Fitting a minibinder to an exposed helix of tRNA-specific adenosine deaminase

This site on tRNA-specific adenosine deaminase posed a mixed chemical problem. Its N-terminal helix displayed aromatic rings amid acidic and basic side chains, with a loop and strand alongside, so a binder had to cover greasy surface while accommodating the charges around it.

The target sequence was: MREHCRDEFWMRHALTLSSYAEAEGEVPVGAVLVLNENILGEGWNRSIGHHDPTAHAEIIALRHAGRKIGNYRLLNTVMYVTLEPCVMCAGAMIHSRIRRLVFGAYDAKTGAAGSLLDVLGHPGMNHHMMLTSGLLSQACSAQLRVFFRHRRAQKSTALPGGKNASVQRTTIRK

The starting 79-residue minibinder was: QEFFSFSGYSRRDVLYDFLMAAYFAYQKKDKEERREKLRQVYERVREKSGNDEEVIEEFLEMIRSFSPKLYEVFIKAVQ

A model of the two together, with the target as the first chain:
């Protein structure tokens, strides 16, 4: 129906944004914050390139939207993100008072919308958003799998005799 | 009969790409540019589909379902 078409449209946009992260050597996560038909904020994962542990797709999208409307309270908005948000991003969305979260792939390791933890549903929170989970989850998951497979291949081709960088393994959303 | 026959890229995927193009064309502030870019999207859909009426109808329904406002502007631009 109409709501499903809109949700799929916006999640596909988030997937496009996640490809920008992938092109930059980042874990491919994309997010878009929408009010009605309008994009208020867009973001993709940039933690490595920005040297910023908070530079997740969701945080960047929320910051973009806050600057655009001149307010940290982002009422009636919907966040579309390709991967289940971590505790940090869940908290940021609660502070932002977004109305609804839609996410694609589940994150068993750090997901705070039901997988590892359920921060969004905790009864002590002073704001609760609507939740739609698993939208285009196969496409979102496939992109992540391709990225990590490629990252593993790159590590296995390190030059002989070269200094192996002490690469902190980048866990999804750490 | 082999419309959208490129491997791994479904008819639905292609139509959502066109819907995205229509959305961003619709965001253009200049009315003449907006109208022209929307026409270009429509022409691309017709070309890619070989003027398949069923595909074109599906695309128009996707636009309408996504945004009645965009649909109205789109229809005026292509007629």
């Amino acid at each position: 129906m109409r709501e499903h078409c809109r949700d799929e449209f916006w999640m596909r946009h988030a997937l496009t944004l996640s490809s920008y992260a992938e092109a930059e050597g980042e874990v491919p996560v994309g997010a878009v914050l929408v009010l009605n038909e309008n994009i208020l904020g867009e973001g993709w994962n940039r933690s490595i390139g920005h040297h910023d542990p908070t530079a997740h797709a969701e945080i960047i999208a929320l910051r973009h939207a806050g600057r655009k409307i001149g307010n940290y309270r982002l009422l009636n908005t919907v966040m579309y993100v390709t991967l289940e948000p971590c505790v940090m991003c869940a908290g940021a969305m609660i502070h932002s008072r977004i109305r609804r979260l839609v996410f694609g792939a589940y994150d068993a390791k750090t997901g705070a919308a039901g997988s590892l933890l359920d921060v969004l549903g905790h009864p002590g929170m002073n704001h609760h958003m609507m939740l739609t989970s698993g939208l285009l989850s196969q496409a979102c998951s496939a992109q992540l799998r391709v990225f990590f497979r490629h990252r593993r291949a790159q590590k296995s081709t390190a030059l002989p005799g070269g200094k192996n960088a002490s690469v902190q393994r980048t866990t999804i959303r750490k | 009969q082999e419309f959208f026959s490129f491997s791994g890229y479904s008819r639905r995927d292609v139509l959502y790409d066109f819907l995205m193009a229509a959305y961003f064309a619709y965001q253009k502030k200049d009315k003449e540019e907006r109208r022209e870019k929307l026409r270009q999207v429509y022409e691309r859909v017709r070309e890619k589909s070989g003027n398949d009426e069923e595909v074109i109808e599906e695309f128009l329904e996707m636009i309408r379902s996504f945004s009645p406002k965009l649909y109205e502007v789109f229809i005026k631009a292509v007629q």

All structures and outcomes here came from computation, and none was measured experimentally. Each variant was made from the best design so far, the incumbent, and compared with it.

The first variant put glutamate in place of the binder's Arg12 and tyrosine in place of Met20, both on helix 1. Arg12 had formed a salt bridge with target Glu8 while lying near the target's own Arg12, and Met20 had rested against target Phe9 and His13. Together, the changes did not appreciably alter predicted affinity, so the starting design stayed. Glu12 lost the bridge and faced the like charge of Glu8. Tyr20 kept the methionine's contacts and hydrogen-bonded to His13, although binder Phe24 lost touch with that histidine. Gains and losses may have cancelled, or neither may have mattered much.

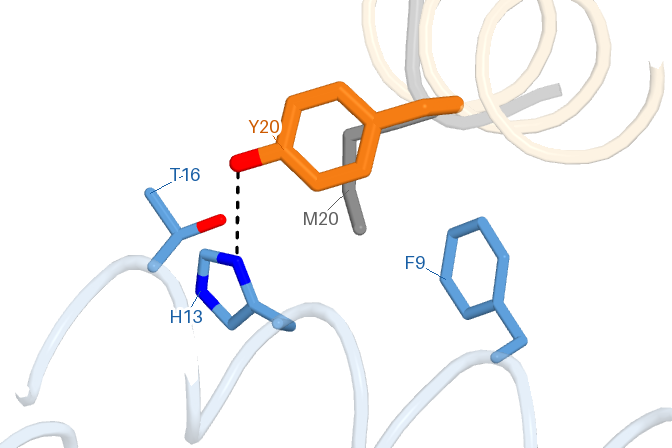
Tyrosine in place of Met20 is shown with the old side chain in gray, the new one in orange, and target Phe9, His13 and Thr16 in blue. Each close-up shows one of several predicted models, with close polar atoms joined by dashes; the text goes by what most predictions agree on, which may be fewer bonds.

Next came glutamate in place of Lys28, a loop residue with no lasting target contact, and leucine in place of Ser65, which had lain against target Cys5 from helix 3. This variant improved predicted binding and became the incumbent. Glu28 remained out of contact, while Leu65 kept Cys5 and made a backbone hydrogen bond to target Arg2. A larger nonpolar side chain plausibly suited the cysteine's surroundings, but the two changes were not separated.

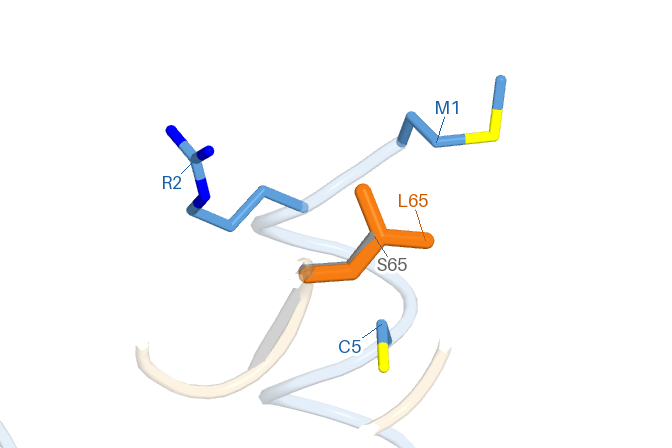
Leucine in place of Ser65 is shown with target Met1, Arg2 and Cys5.

Another variant had serine in place of Tyr16 and glycine in place of Met20. The tyrosine had covered target Glu8, Phe9 and Arg12, and the methionine Phe9 and His13. It would seem that the pair left predicted affinity far lower, and it was discarded. The model could no longer place the binder reliably. Both changes removed bulk around Phe9, and glycine also tends to destabilize helices, so lost packing and a weakened helix were both plausible causes.

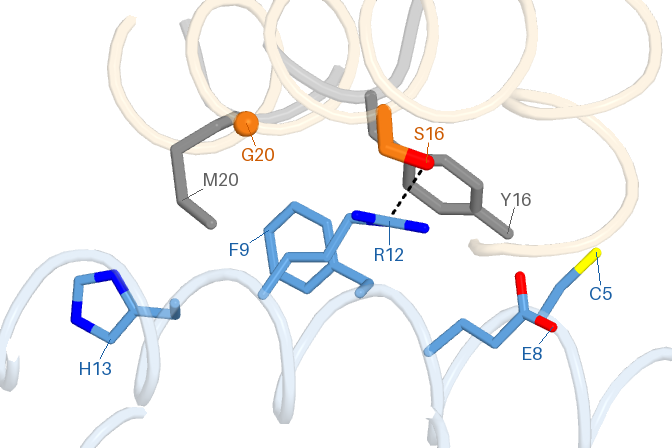
Serine in place of Tyr16 and glycine in place of Met20 are shown with target Cys5, Glu8, Phe9, Arg12 and His13.

Phenylalanine in place of binder Arg12, the partner of target Glu8, was then combined with glutamate in place of Phe24, which had leaned on target His13 and Ile39. With these, the binder was predicted to grip much worse, and the incumbent stood. No trustworthy binding arrangement emerged. Since the first variant had tolerated losing the same salt bridge, suspicion fell more on putting a charge beside nonpolar Ile39, though Phe12 could not be cleared.

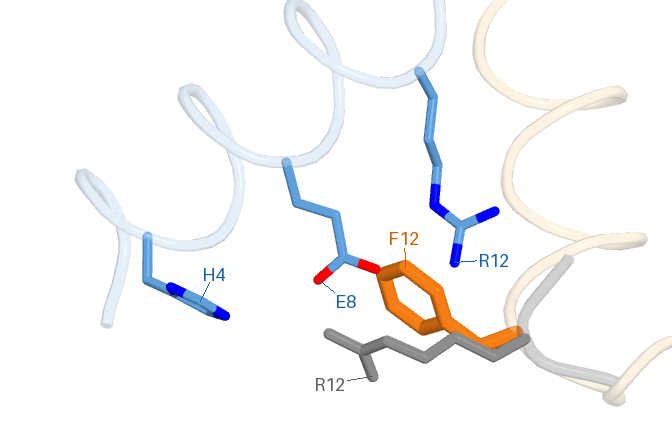
Phenylalanine in place of binder Arg12, overlaid on the earlier design's pose, is shown with target His4, Glu8 and Arg12.

Glutamate in place of Phe24 was also tried alongside serine in place of Tyr23. While Phe24 had met target His13 and Ile39, Tyr23 had sat against Phe9 and Trp10 and hydrogen-bonded to the backbone of Glu37. These changes sharply decreased predicted affinity and were dropped. Again the binder's position was uncertain. Serine was probably too short to cover the rings or reach that backbone, but with Glu24 also present, its share of the damage was unknown.

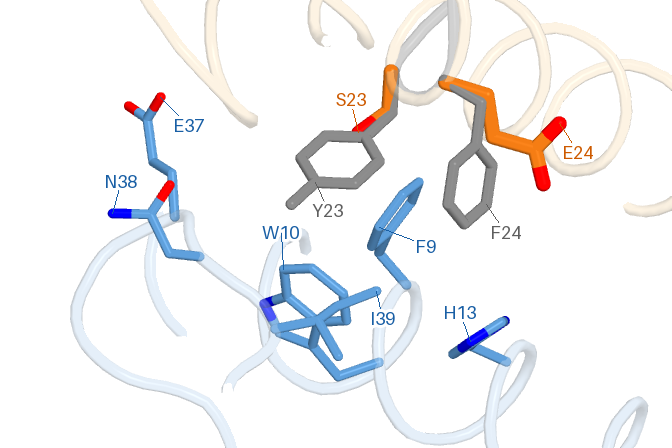
Serine in place of Tyr23 and glutamate in place of Phe24, overlaid on the earlier design's pose, are shown with target Phe9, Trp10, His13, Glu37, Asn38 and Ile39.

A single change on helix 3 put leucine in place of Met62, which had only grazed target Cys5. Its predicted effect was to improve binding, and it was carried forward. Leu62 itself still only grazed Cys5, but nearby Leu65 now rested against target Arg2. The less flexible leucine may have settled this part of the helix, helping indirectly.

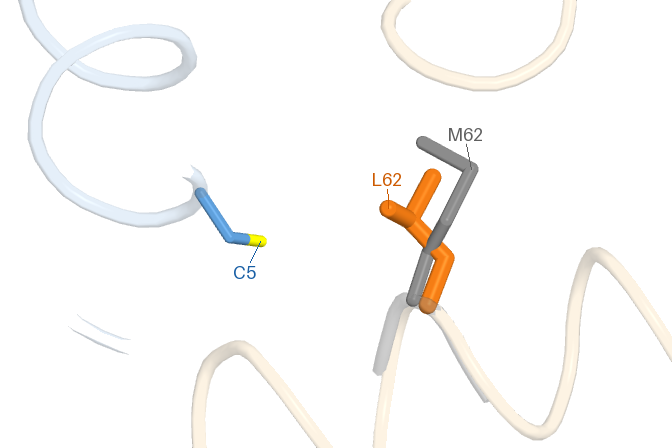
Leucine in place of Met62 is shown with target Cys5.

Lysine in place of Arg44 altered a helix 2 position that had made no sustained contact with the target. This appeared to leave predicted affinity where it was, and it was not kept. The lysine preserved the charge and likewise stayed clear of the interface.

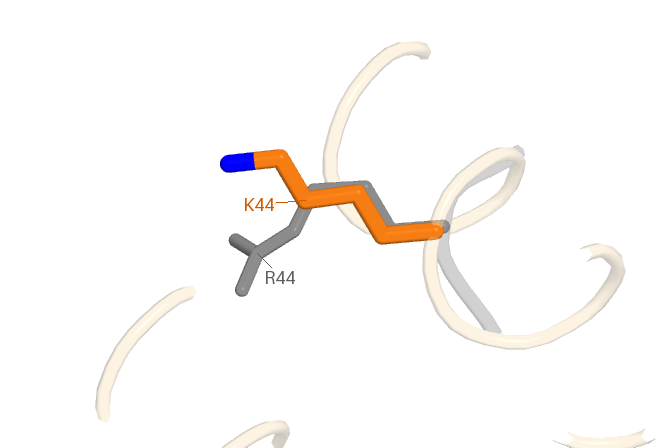
Lysine in place of Arg44 is shown with no target residue near enough to draw.

A broader variant combined arginine in place of Tyr23, phenylalanine in place of Leu62, methionine in place of Leu65 and serine in place of Pro68. Tyr23 had engaged target Phe9, Trp10 and Glu37, and Leu62 had brushed Cys5. Leu65 had touched Met1, Arg2 and Cys5, and Pro68 had touched Arg2. This binder was predicted to hold the target far less well and was rejected. It found no dependable placement. Losing the Tyr23 ring was a feature shared with an earlier collapse, but disruption around the target's N terminus could also have been responsible.

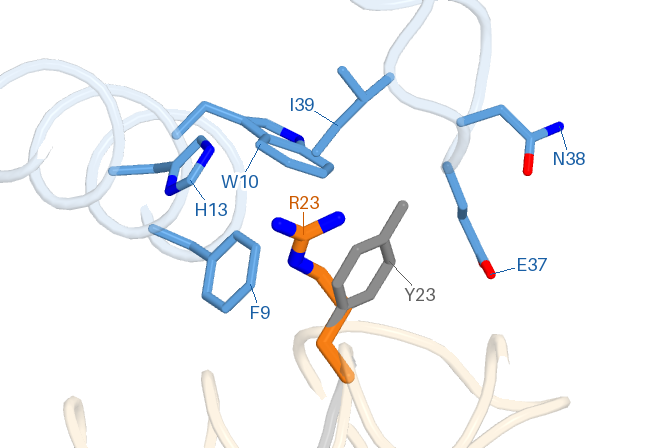
Arginine in place of Tyr23, overlaid on the earlier design's pose, is shown with target Phe9, Trp10, His13, Glu37, Asn38 and Ile39.

Then came glutamate in place of Asp13, the helix 1 residue salt-bridged to target Arg12. The change decreased predicted affinity, so aspartate stayed. Glu13 lost the bridge and made only glancing contact with the arginine. The charge was identical, which suggested that one extra methylene had put the carboxylate out of position.

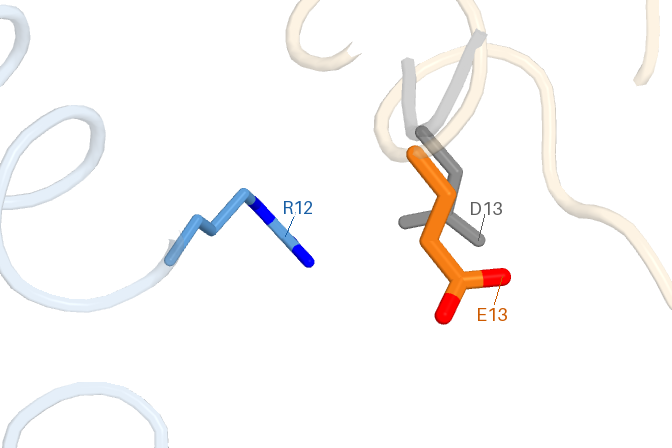
Glutamate in place of Asp13 is shown with target Arg12.

The following variant had tyrosine in place of Phe3, histidine in place of Met20, lysine in place of Gln27 and aspartate in place of Arg64. Phe3 had made no persistent contact, Met20 had lain against target Phe9 and His13, and Gln27 and Arg64 had just reached Asn38 and Arg2, respectively. Relative to the incumbent, the set improved predicted binding, and all four were kept.

Tyr3 stayed out of contact. His20 retained the packing and hydrogen-bonded to target His13, Lys27 hydrogen-bonded to Asn38, and Asp64 made a backbone hydrogen bond to Arg2. Binder Tyr16 and Phe66 also gained contact with Cys5. The added polar links and the removal of a positive charge near Arg2 could each have helped. None was isolated, and Tyr20 had earlier bonded to His13 without a net gain for its variant.

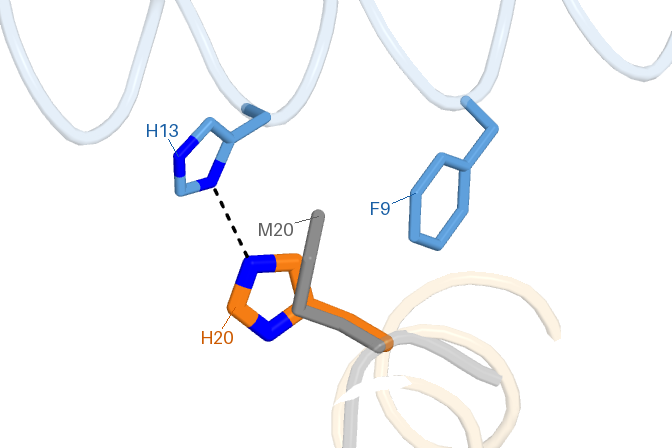
Histidine in place of Met20 is shown with target Phe9 and His13.

Lysine in place of Arg35 on helix 2 was paired with isoleucine in place of Val78 on helix 4, neither original having engaged the target. Predicted affinity seemed to stay where it was, and the incumbent remained. Both replacements were conservative, and neither picked up a contact.

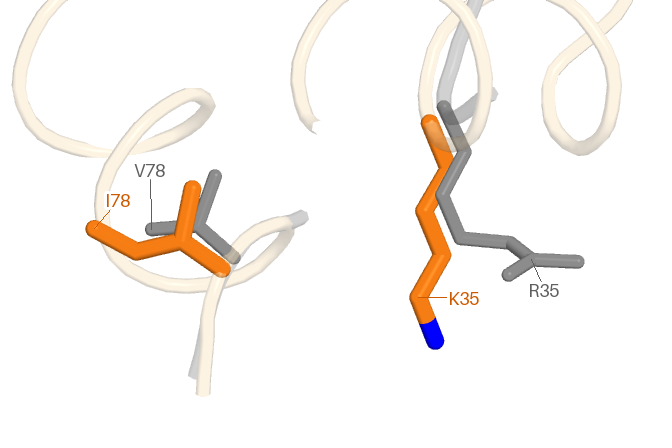
Lysine in place of Arg35 and isoleucine in place of Val78 are shown with no target residue nearby.

Glutamine in place of Glu43 neutralized a helix 2 residue outside the interface. With it, the binder was expected to grip about as well as before, and it was not adopted. Gln43 found no partner on the target either.

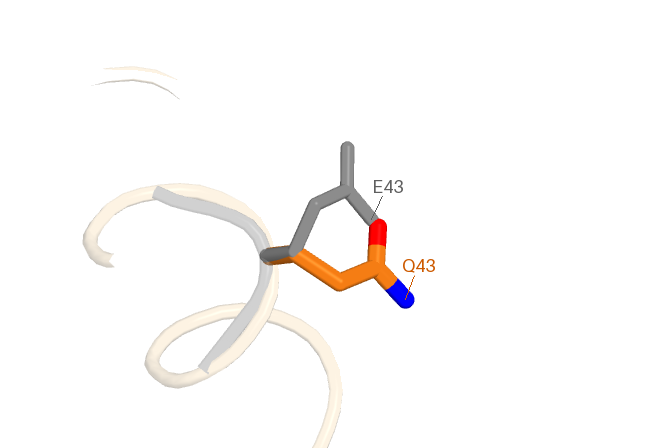
Glutamine in place of Glu43 is shown with no target residue in range.

Leucine in place of Lys37 and alanine in place of Lys48 removed charges from helix 2, where neither lysine had held the target. The changes did not meaningfully alter predicted affinity and were set aside. Neither new residue made steady contact. Binder His20 stopped packing against target His13, a shift with no obvious explanation and no evident cost.

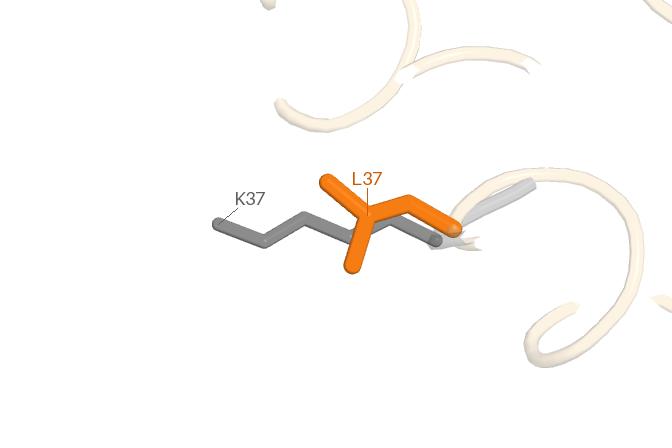
Leucine in place of Lys37 is shown with no target residue close by.

Glutamate in place of Gln40 on helix 2 came with lysine in place of Leu60 on helix 3, both at positions without regular target contact. The pair did essentially nothing to predicted binding and was not retained. Both new charges stayed off the interface, which probably explained the tolerance.

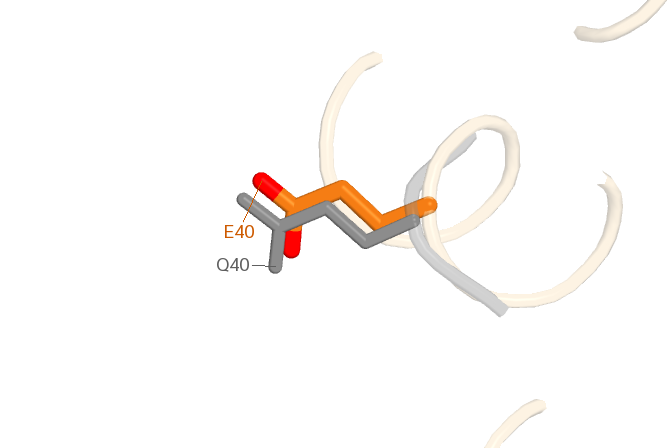
Glutamate in place of Gln40 is shown with no target residue within drawing distance.

Glutamine in place of Glu57 changed a helix 3 residue that had no stable contact with the target. It would seem that this left computed affinity about level, so the incumbent held. Gln57 formed no lasting contact either.

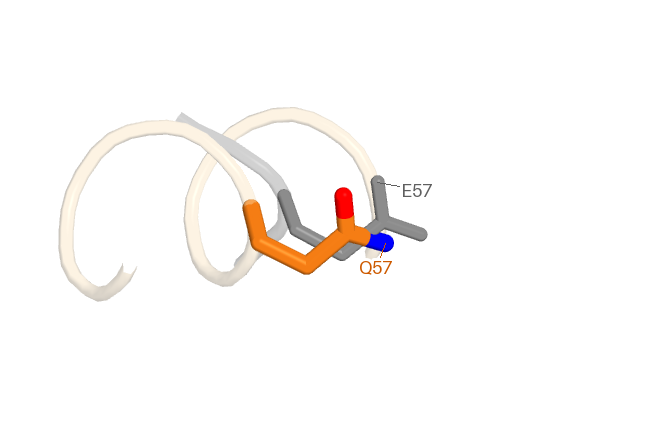
Glutamine in place of Glu57 is shown without any neighboring target residue.

The best design overall therefore carried Tyr3, His20, Lys27, Glu28, Leu62, Asp64 and Leu65. It was predicted to bind far better than the start, with a confidently modelled interface.

Its sequence was: QEYFSFSGYSRRDVLYDFLHAAYFAYKEKDKEERREKLRQVYERVREKSGNDEEVIEEFLELIDLFSPKLYEVFIKAVQ

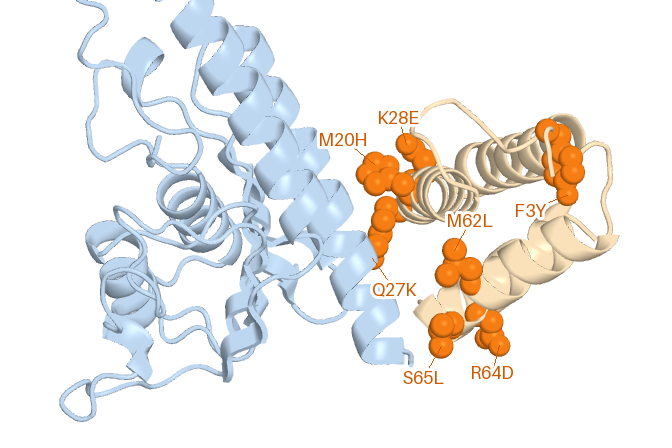
The whole final complex is shown with the target in pale blue, the binder in pale orange, and side chains that differ from the start as orange spheres.

The predictions favored a binder that surrounded target Phe9 with large side chains, here Tyr16, Leu19, His20, Tyr23 and Phe66. Tyr23 also covered target Trp10 and bonded to the Glu37 backbone, while Phe24 covered His13 and Ile39. Near the target's N terminus, they favored leucine at binder position 62 and a design with Leu65 against Met1, Arg2 and Cys5, with Pro68 alongside. At the polar rim, aspartate at 13 suited target Arg12 better than glutamate did. The best design also linked His20 to target His13, Lys27 to Asn38, Asp64 to Arg2, Ser67 to Glu37 and its own Arg12 to Glu8, though their individual worth was not established.

The predictions argued against lengthening Asp13, and against variants that traded the rings at 16, 23 or 24 for small or charged residues, although those trades always came with other changes. Changes confined to helix 2 and other positions away from the target offered little in predicted binding.